Mutating a nanobody against a HEAT repeat protein

A tryptophan on one of the target's helices is the most distinctive residue of this binding site, a broad aromatic ring among leucines, an isoleucine and scattered charges. The target is a HEAT repeat protein from Saccharothrix, possibly just one domain of it, and the binder is a nanobody of 118 residues. None of these nanobodies has been made or assayed, so every structure and effect on binding is a prediction.

Target sequence: MLADIRTGDPQVANQALLELTYDDPDGDWVEPILLEHLAPKYDVRLRLLATTCLGHLARIHGKITRGTVVPTLRTLLSDPVVGGTAQDALDDIDQFAPAEPRARP

Starting nanobody: QVQLQESGGGLVQPGGSLRLSCIASGRISSIIAIGWFRQVPGKERTFVSGIITGSDTTYYVNSVKGRFTISRDRAKNTVYLQMNSLKPEDTAVYYCAAISYDPPERYWGQGTQVTVSS

Structure prediction before any mutation:
């Protein structure tokens, strides 16, 4: 873990932050932290990490606060840096934390 | 390399107050959130309150809302937990915790005992 973090591999860094979410199984702490760090004022690496981790959070918990998380991610879809990552997170949320019976095409 | 040092715990009667402090030192520039967890012997640590360092947005577990207030002094790198209207159920070891994004790690202090009993 520590050696992997120091290599700076983005996937390893995402897994380490994801492991931090296990200490907050209801998402009362980590979800708000991730949402805050989507904002453009934060470092790009942090924004990408937070965006990715919202998708992972949905995968781990099977739930997420869709009423706040989904609209926030949608505002990022046109962002040239994080937009692709935001789409990936939305796809994860739809797959692992759907709000209602699925109506997939 | 982040060190967290808690202080301010003690014995207090129900209805009383305590103020916990957590001093952060070392490589603190990547810390994005600092907060408090508590642990009763034989149980898992549970979230109490937290503050996001970039916005000062605060969060509380429902059982402490209205009684506990988290705040910080940016100049001293210190986070406080003001605990009012204390109940026996608040008895625990309180841990300061910090979340860093680079490297993405979580840091813990050594804990401070809070005991609420008559």
């Amino acid at each position: 873990m520590l050696a992997d973090i120091r290599t700076g591999d983005p996937q390893v860094a995402n897994q380490a932050l994801l492991e931090l979410t296990y200490d907050d199984p209801d998402g009362d702490w980590v979800e708000p932290i991730l949402l805050e760090h989507l904002a453009p004022k934060y470092d790009v690496r942090l924004r990408l990490l937070a965006t990715t981790c919202l998708g992972h959070l949905a995968r781990i918990h099977g739930k997420i606060t869709r009423g706040t998380v989904v609209p926030t991610l949608r505002t990022l879809l046109s962002d040239p840096v994080v937009g692709g990552t935001a789409q990936d997170a939305l796809d994860d949320i739809d797959q692992f934390a759907p709000a209602e019976p699925r109506a997939r095409p | 390399q982040v060190q967290l040092q808690e202080s301010g715990g003690g014995l207090v009667q129900p209805g009383g107050s305590l103020r916990l402090s957590c001093i952060a030192s070392g490589r603190i520039s990547s810390i994005i959130a600092i907060g408090w967890f508590r642990q009763v012997p034989g149980k898992e640590r549970t979230f109490v309150s937290g503050i996001i360092t970039g916005s000062d947005t605060t969060y509380y577990v429902n059982s402490v809302k209205g009684r506990f207030t988290i705040s910080r002094d940016r100049a001293k790198n210190t986070v406080y937990l003001q605990m009012n209207s204390l109940k026996p159920e608040d008895t625990a070891v309180y841990y300061c915790a910090a979340i860093s994004y680079d490297p993405p790690e979580r840091y813990w202090g050594q804990g401070t005992q809070v005991t609420v009993s008559s």

Numbering runs sequentially along each chain and follows no antibody scheme. The tryptophan is the target's Trp29, and at the start the binder meets it with Ala33 in CDR1, Phe47 in the framework and Ile99 in CDR3. Each trial is compared with the working design, the best so far.

The first trial, I52L in CDR2, is predicted to be damaging. The binder's Ile52 rests against the target's Ile33 and Glu36, but with leucine the nanobody cannot be placed reliably. The two side chains differ only in branching, so fit may matter here as well as hydrophobicity.

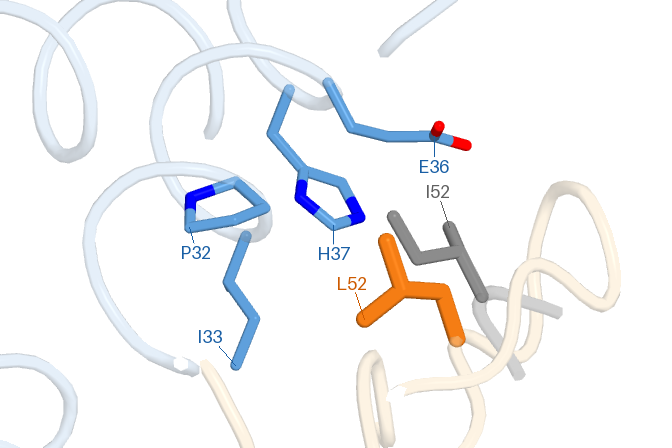
I52L near the target's Pro32, Ile33, Glu36 and His37, with the old side chain gray, the new one orange and target residues blue. Dashes in these pictures mark polar contacts in a single prediction; the discussion ignores those that don't recur across predictions.

Next comes G50D/E105K, which is predicted to be severely damaging. Gly50 in CDR2 only grazes the target's Trp29, as Glu105 in CDR3 does its Leu20, and the variant has no dependable binding geometry. An aspartate beside the ring could be costly to strip of water, though the charge reversal may also contribute.

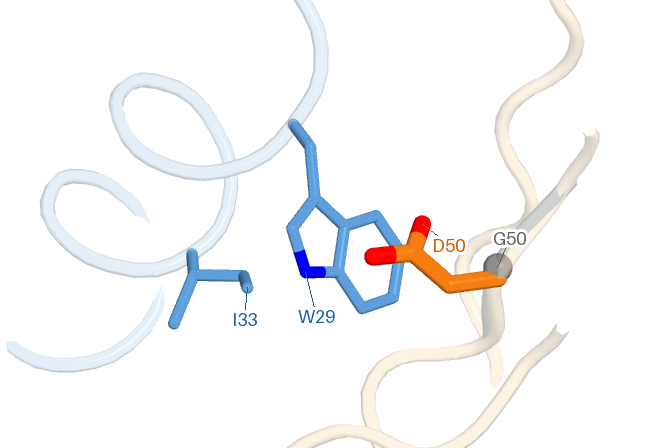
G50D laid onto the working design's pose, with the target's Trp29 and Ile33.

For A33V/Y101E, the prediction is strongly damaging. The binder's Ala33 contacts the target's Trp29 and Ile33, and Tyr101 in CDR3 lies against its Leu46. The variant's position is uncertain. Glutamate is a poor partner for a leucine, but its effect cannot be separated from that of the valine.

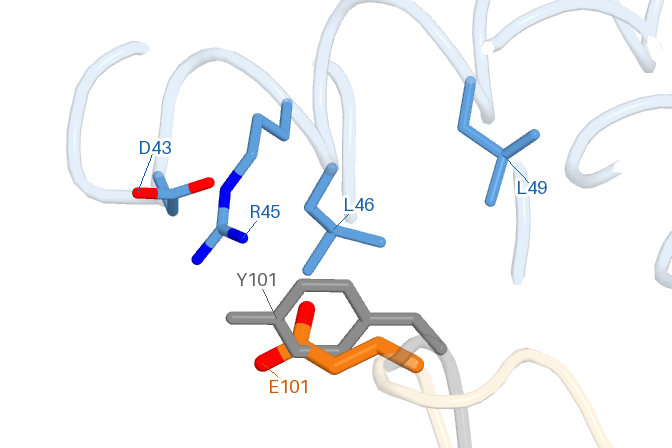
Y101E laid onto the working design's pose, with the target's Asp43, Arg45, Leu46 and Leu49.

G50Y/G54Y, both in CDR2, is predicted to be very damaging. The binder's Gly50 skims the target's Trp29, and Gly54 skims the target loop at Lys41 and Tyr42. With tyrosines there, no convincing complex emerges. Large rings may lack room, or CDR2 may need the backbone freedom of glycine.

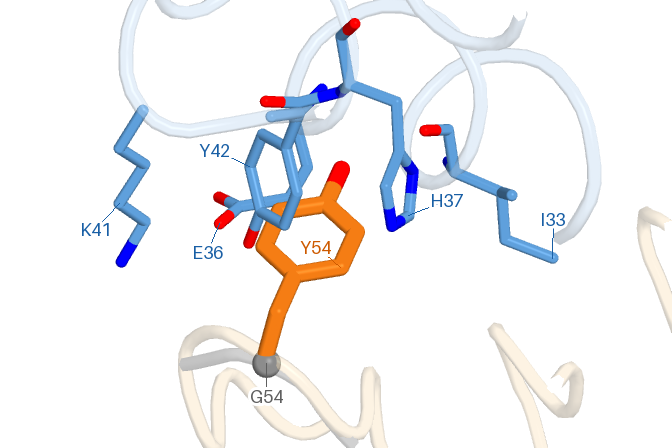
G54Y laid onto the working design's pose, with the target's Glu36, His37, Lys41 and Tyr42.

The pair G54F/S55N is also predicted to be highly damaging. It again puts a ring at binder position 54, and it replaces the CDR2 serine that hydrogen bonds to the target's Glu36. Asparagine can donate such a bond but has a different reach. The placement is too doubtful to show which change matters.

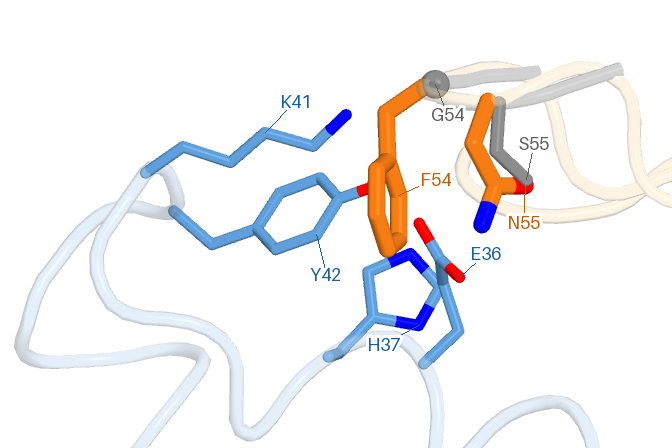
G54F/S55N laid onto the working design's pose, with the target's Glu36, His37, Lys41 and Tyr42.

A33W in CDR1 is predicted to be advantageous. The binder's new tryptophan meets the same target residues as the alanine, Trp29 and Ile33, and presumably covers more of their nonpolar surface. The binder's Ile52 meanwhile loses touch with the target's Ile33. This variant becomes the working design.

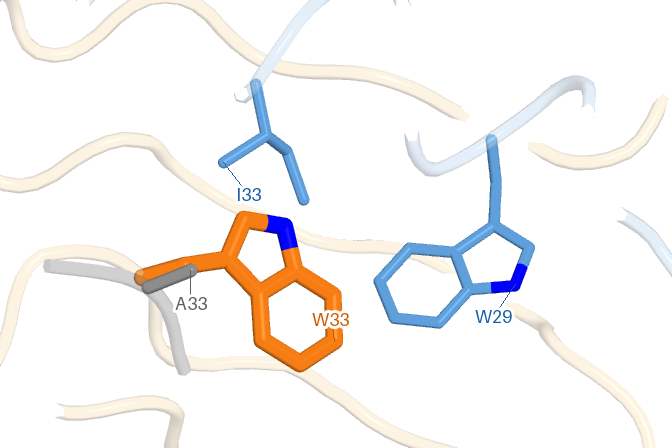
A33W beside the target's Trp29 and Ile33.

With I32L/Y101I, the predicted effect is damaging. In CDR1, Leu32 keeps the isoleucine's contact with the target's His37 but loses Leu46. In CDR3, Ile101 still meets the target's Leu46 and exchanges Asp43 for Leu49. The binder's Arg106 gains a hydrogen bond to the backbone of the target's Glu19, yet the gains apparently fail to cover the losses.

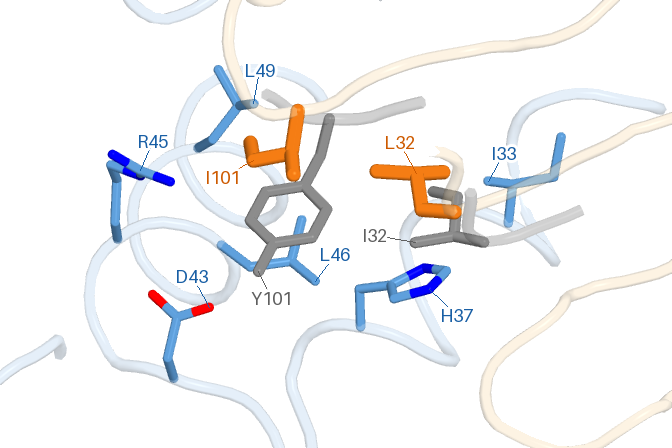
I32L/Y101I among the target's Ile33, His37, Asp43, Leu46 and Leu49.

I52L, now on the design carrying A33W, is predicted to be severely damaging. The CDR2 isoleucine here leans only on the target's Glu36, and with leucine the complex is again poorly defined. The contacts do not explain so large an effect.

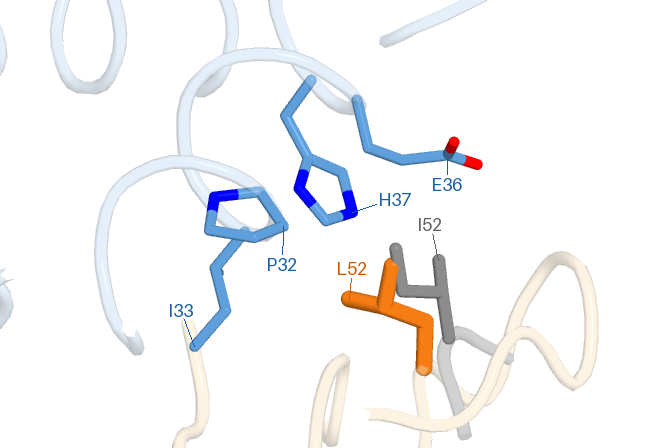
I52L near the target's Pro32, Ile33, Glu36 and His37.

The combination I52L/P104F is predicted to be advantageous. In CDR3, Pro104 touches the target's Ile5 and Ala16, whereas Phe104 lies against Ala16, Leu20 and Leu49, a nonpolar patch well suited to a ring. The binder's Leu52 reaches the target's Pro32 and Ile33 as well as Glu36. Its Tyr59 gains packing and a hydrogen bond to the backbone at the target's Trp29, and its Tyr101 bonds to Asp43, although its Ile32 leaves Leu46. Since I52L alone is predicted to damage this same design, the phenylalanine probably supplies the benefit. Both mutations enter the working design.

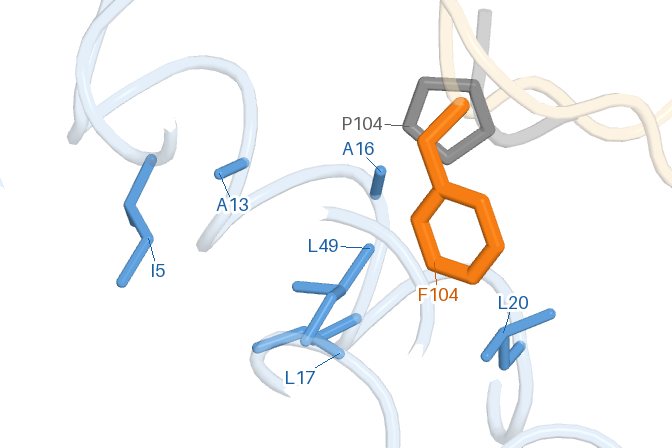
P104F with the target's Ile5, Ala16, Leu17, Leu20 and Leu49.

W33M/L52R is predicted to be strongly damaging. The binder's Trp33 and Leu52 together cover the target's Trp29, Pro32, Ile33 and Glu36, and their replacements leave no trustworthy arrangement. Arginine could in principle pair with the glutamate, but it also brings charge to a largely nonpolar spot. The methionine may share the responsibility.

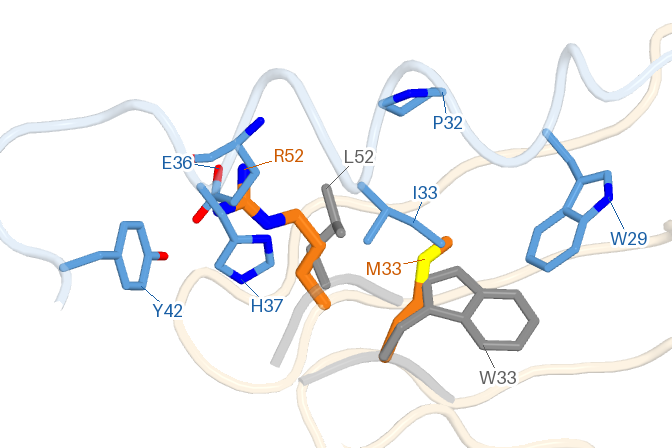
W33M/L52R laid onto the working design's pose, with the target's Trp29, Pro32, Ile33 and Glu36.

For W33A/I99L, the prediction is advantageous. The restored Ala33 keeps only the target's Ile33, while Leu99 in CDR3 adds that residue to the isoleucine's contacts with Leu20 and Trp29. The binder's Ile32 gains the target's Ile33 and Leu46, and framework Phe37 meets Asp23. In exchange, the binder's Leu52 leaves Pro32, and hydrogen bonds to the target's Lys41 and Asp43 disappear. Leucine may take over space the tryptophan filled, though neither mutation is isolated here. Both are carried into the working design.

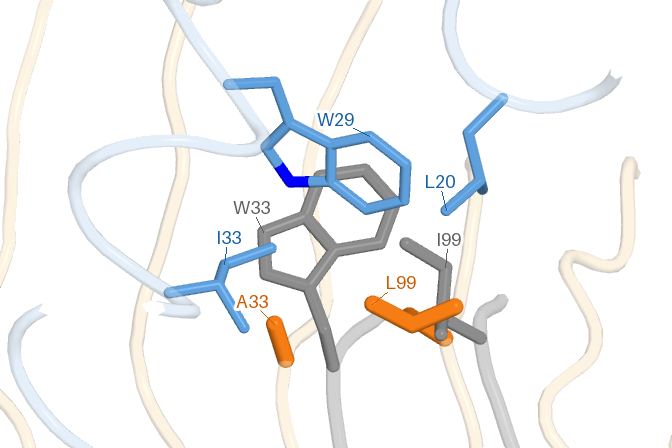
W33A/I99L with the target's Leu20, Trp29 and Ile33.

D102S in CDR3 is predicted to be very damaging. The binder's aspartate forms a salt bridge with the target's Arg45, and serine finds no lasting partner. Around the target's Trp29, the binder's Ala33 gains contact, but Ala97 and Leu99 lose theirs and Tyr59 loses its hydrogen bond. The cost may therefore reflect this wider shift more than the missing charge.

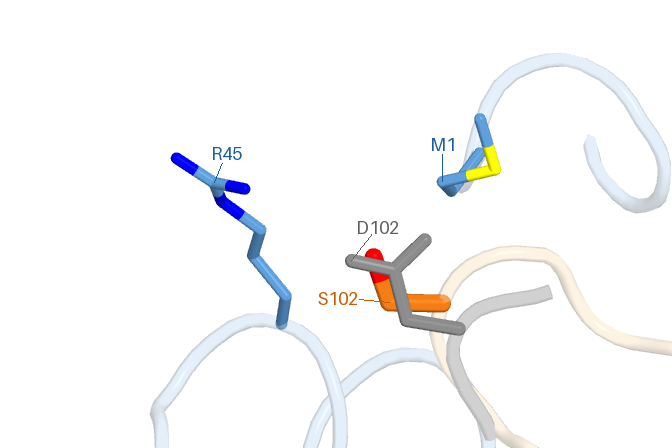
D102S with the target's Met1 and Arg45.

At the neighboring CDR3 position, P103V is predicted to be highly damaging. The proline has no stable target contact, and valine merely brushes the target's Ala16. The binder regains hydrogen bonds from Gly54 to Lys41 and Tyr101 to Asp43, while its Asp102 parts from Arg45. Proline restricts the backbone, so its likely role is to shape the loop.

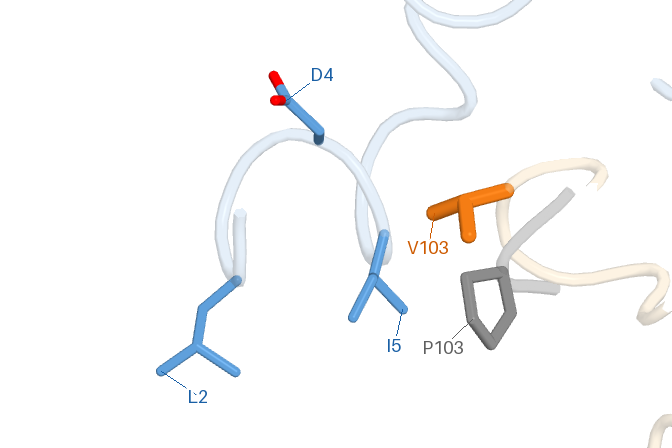
P103V near the target's Leu2, Asp4 and Ile5.

R27N/A98Y is predicted to be severely damaging. Position 27 in CDR1 makes no consistent target contact with either side chain. In CDR3, Ala98 lightly touches the target's Trp29, but tyrosine does not. The binder's Phe37, Ala97 and Phe104 lose the target's Asp23, Trp29 and Cys53 respectively, which suggests that the bulky ring may disturb the base of the loop.

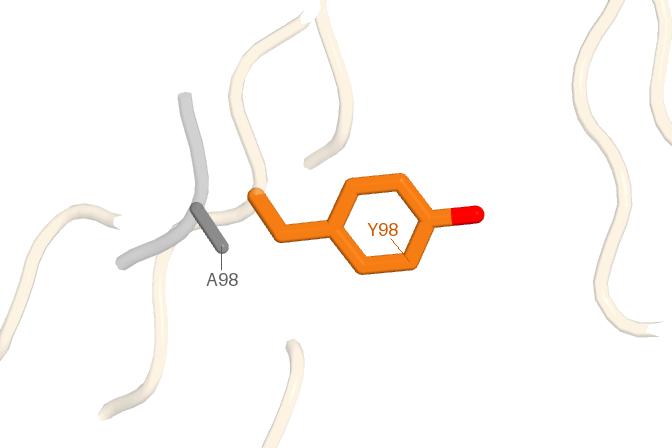
A98Y, with no target residue close enough to be drawn.

The CDR3 pair F104N/R106F is predicted to be strongly damaging. The binder's Phe104 now nestles among the target's Ala16, Leu17, Leu20, Leu49 and Cys53. Its Arg106 lies along the target's Leu20 and Trp29, hydrogen bonds to the backbone of Glu19 and forms a salt bridge with Asp23. The variant cannot be positioned with confidence, plausibly because asparagine is too small and polar for the pocket and phenylalanine cannot make arginine's polar bonds.

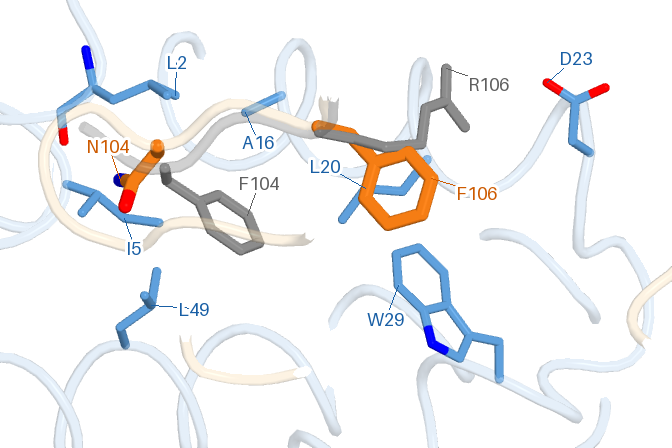
F104N/R106F laid onto the working design's pose, with the target's Ala16, Leu20, Asp23, Trp29 and Leu49.

F104H alone is predicted to be very damaging as well. Histidine offers a ring to the same leucine-lined target pocket, yet no reliable complex results. Its smaller size and polar nitrogens are the likely reasons, so aromaticity seems insufficient.

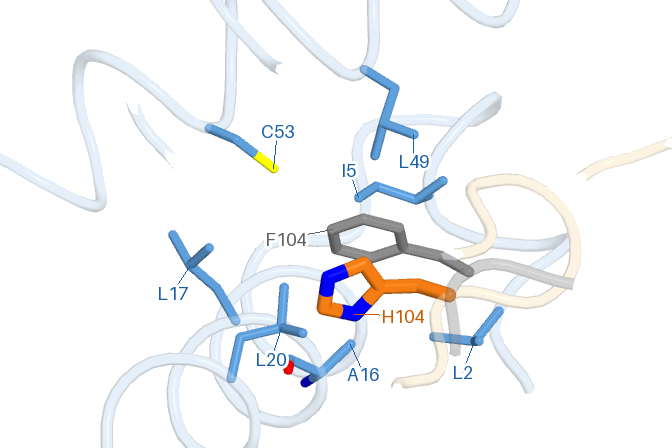
F104H laid onto the working design's pose, with the target's Ala16, Leu17, Leu20, Leu49 and Cys53.

R27N/D102S is predicted to be tolerated, with essentially no change, and the working design is kept. Binder position 27 stays clear of the target, while Ser102 gives up the salt bridge to the target's Arg45 and just grazes Arg6. The contacts do not explain why this differs from D102S alone, but the bridge appears dispensable in some settings.

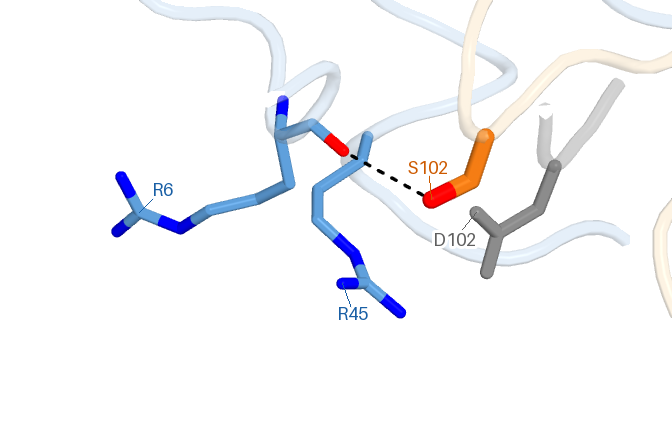
D102S with the target's Arg6 and Arg45.

For Y59E/L99S, the predicted result is severely damaging. Tyr59 in CDR2 covers the target's Trp29 and Pro32 and bonds to the tryptophan's backbone, while Leu99 in CDR3 meets its Leu20, Trp29 and Ile33. The variant has no credible placement. Both mutations remove nonpolar cover from the tryptophan, and glutamate may also be repelled by the target's Asp28.

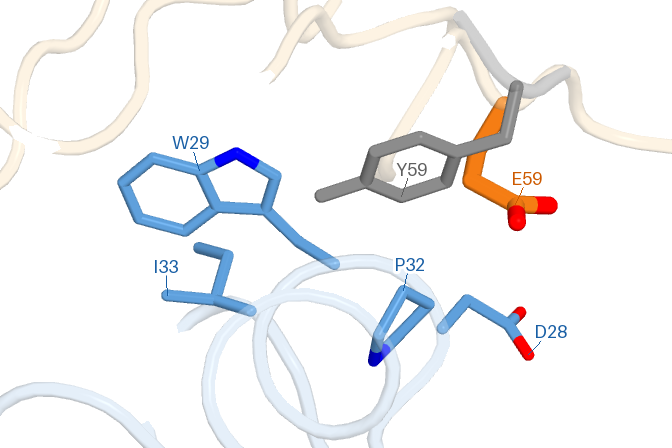
Y59E laid onto the working design's pose, with the target's Asp28, Trp29, Pro32 and Ile33.

The best design overall carries I52L/I99L/P104F. It is predicted to be far better than the start, and its interface is modelled with confidence.

Final nanobody: QVQLQESGGGLVQPGGSLRLSCIASGRISSIIAIGWFRQVPGKERTFVSGILTGSDTTYYVNSVKGRFTISRDRAKNTVYLQMNSLKPEDTAVYYCAALSYDPFERYWGQGTQVTVSS

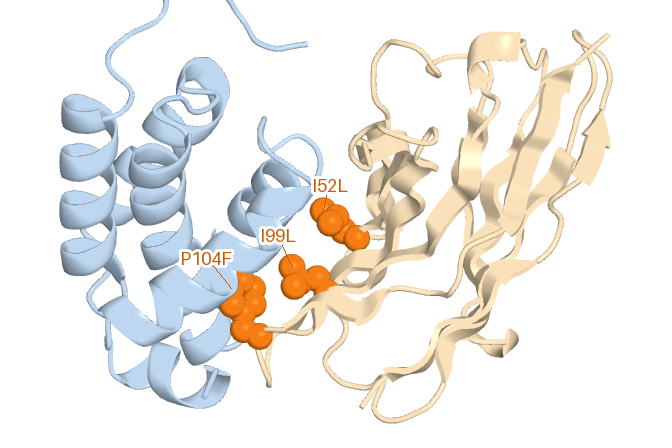
The whole final complex, with the target pale blue, the binder pale orange and side chains that differ from the start as orange spheres.

Against this target, the predictions favor nonpolar cover in two places. The target's Trp29 and Ile33 are enclosed by the binder's Leu99, Tyr59, Ala97, Phe37, Phe47 and Ile32. Binder position 33 can be tryptophan alongside Ile99 or alanine alongside Leu99, and Leu52 is favored only in designs with Phe104. The second place is the target pocket around Leu20 and Leu49, which calls for a large nonpolar ring at binder position 104.

Around this core, the favored design pairs the binder's Arg106 with the target's Asp23, Ser55 with Glu36 and, less decisively, Asp102 with Arg45, and keeps Tyr101 on Leu46. The predictions argue against polar residues at binder position 104 and against replacing Pro103. On the weaker evidence of paired mutations, they also discourage bulk at binder positions 50, 54 and 98, and new charge or polarity at 50, 52, 59, 99 and 101.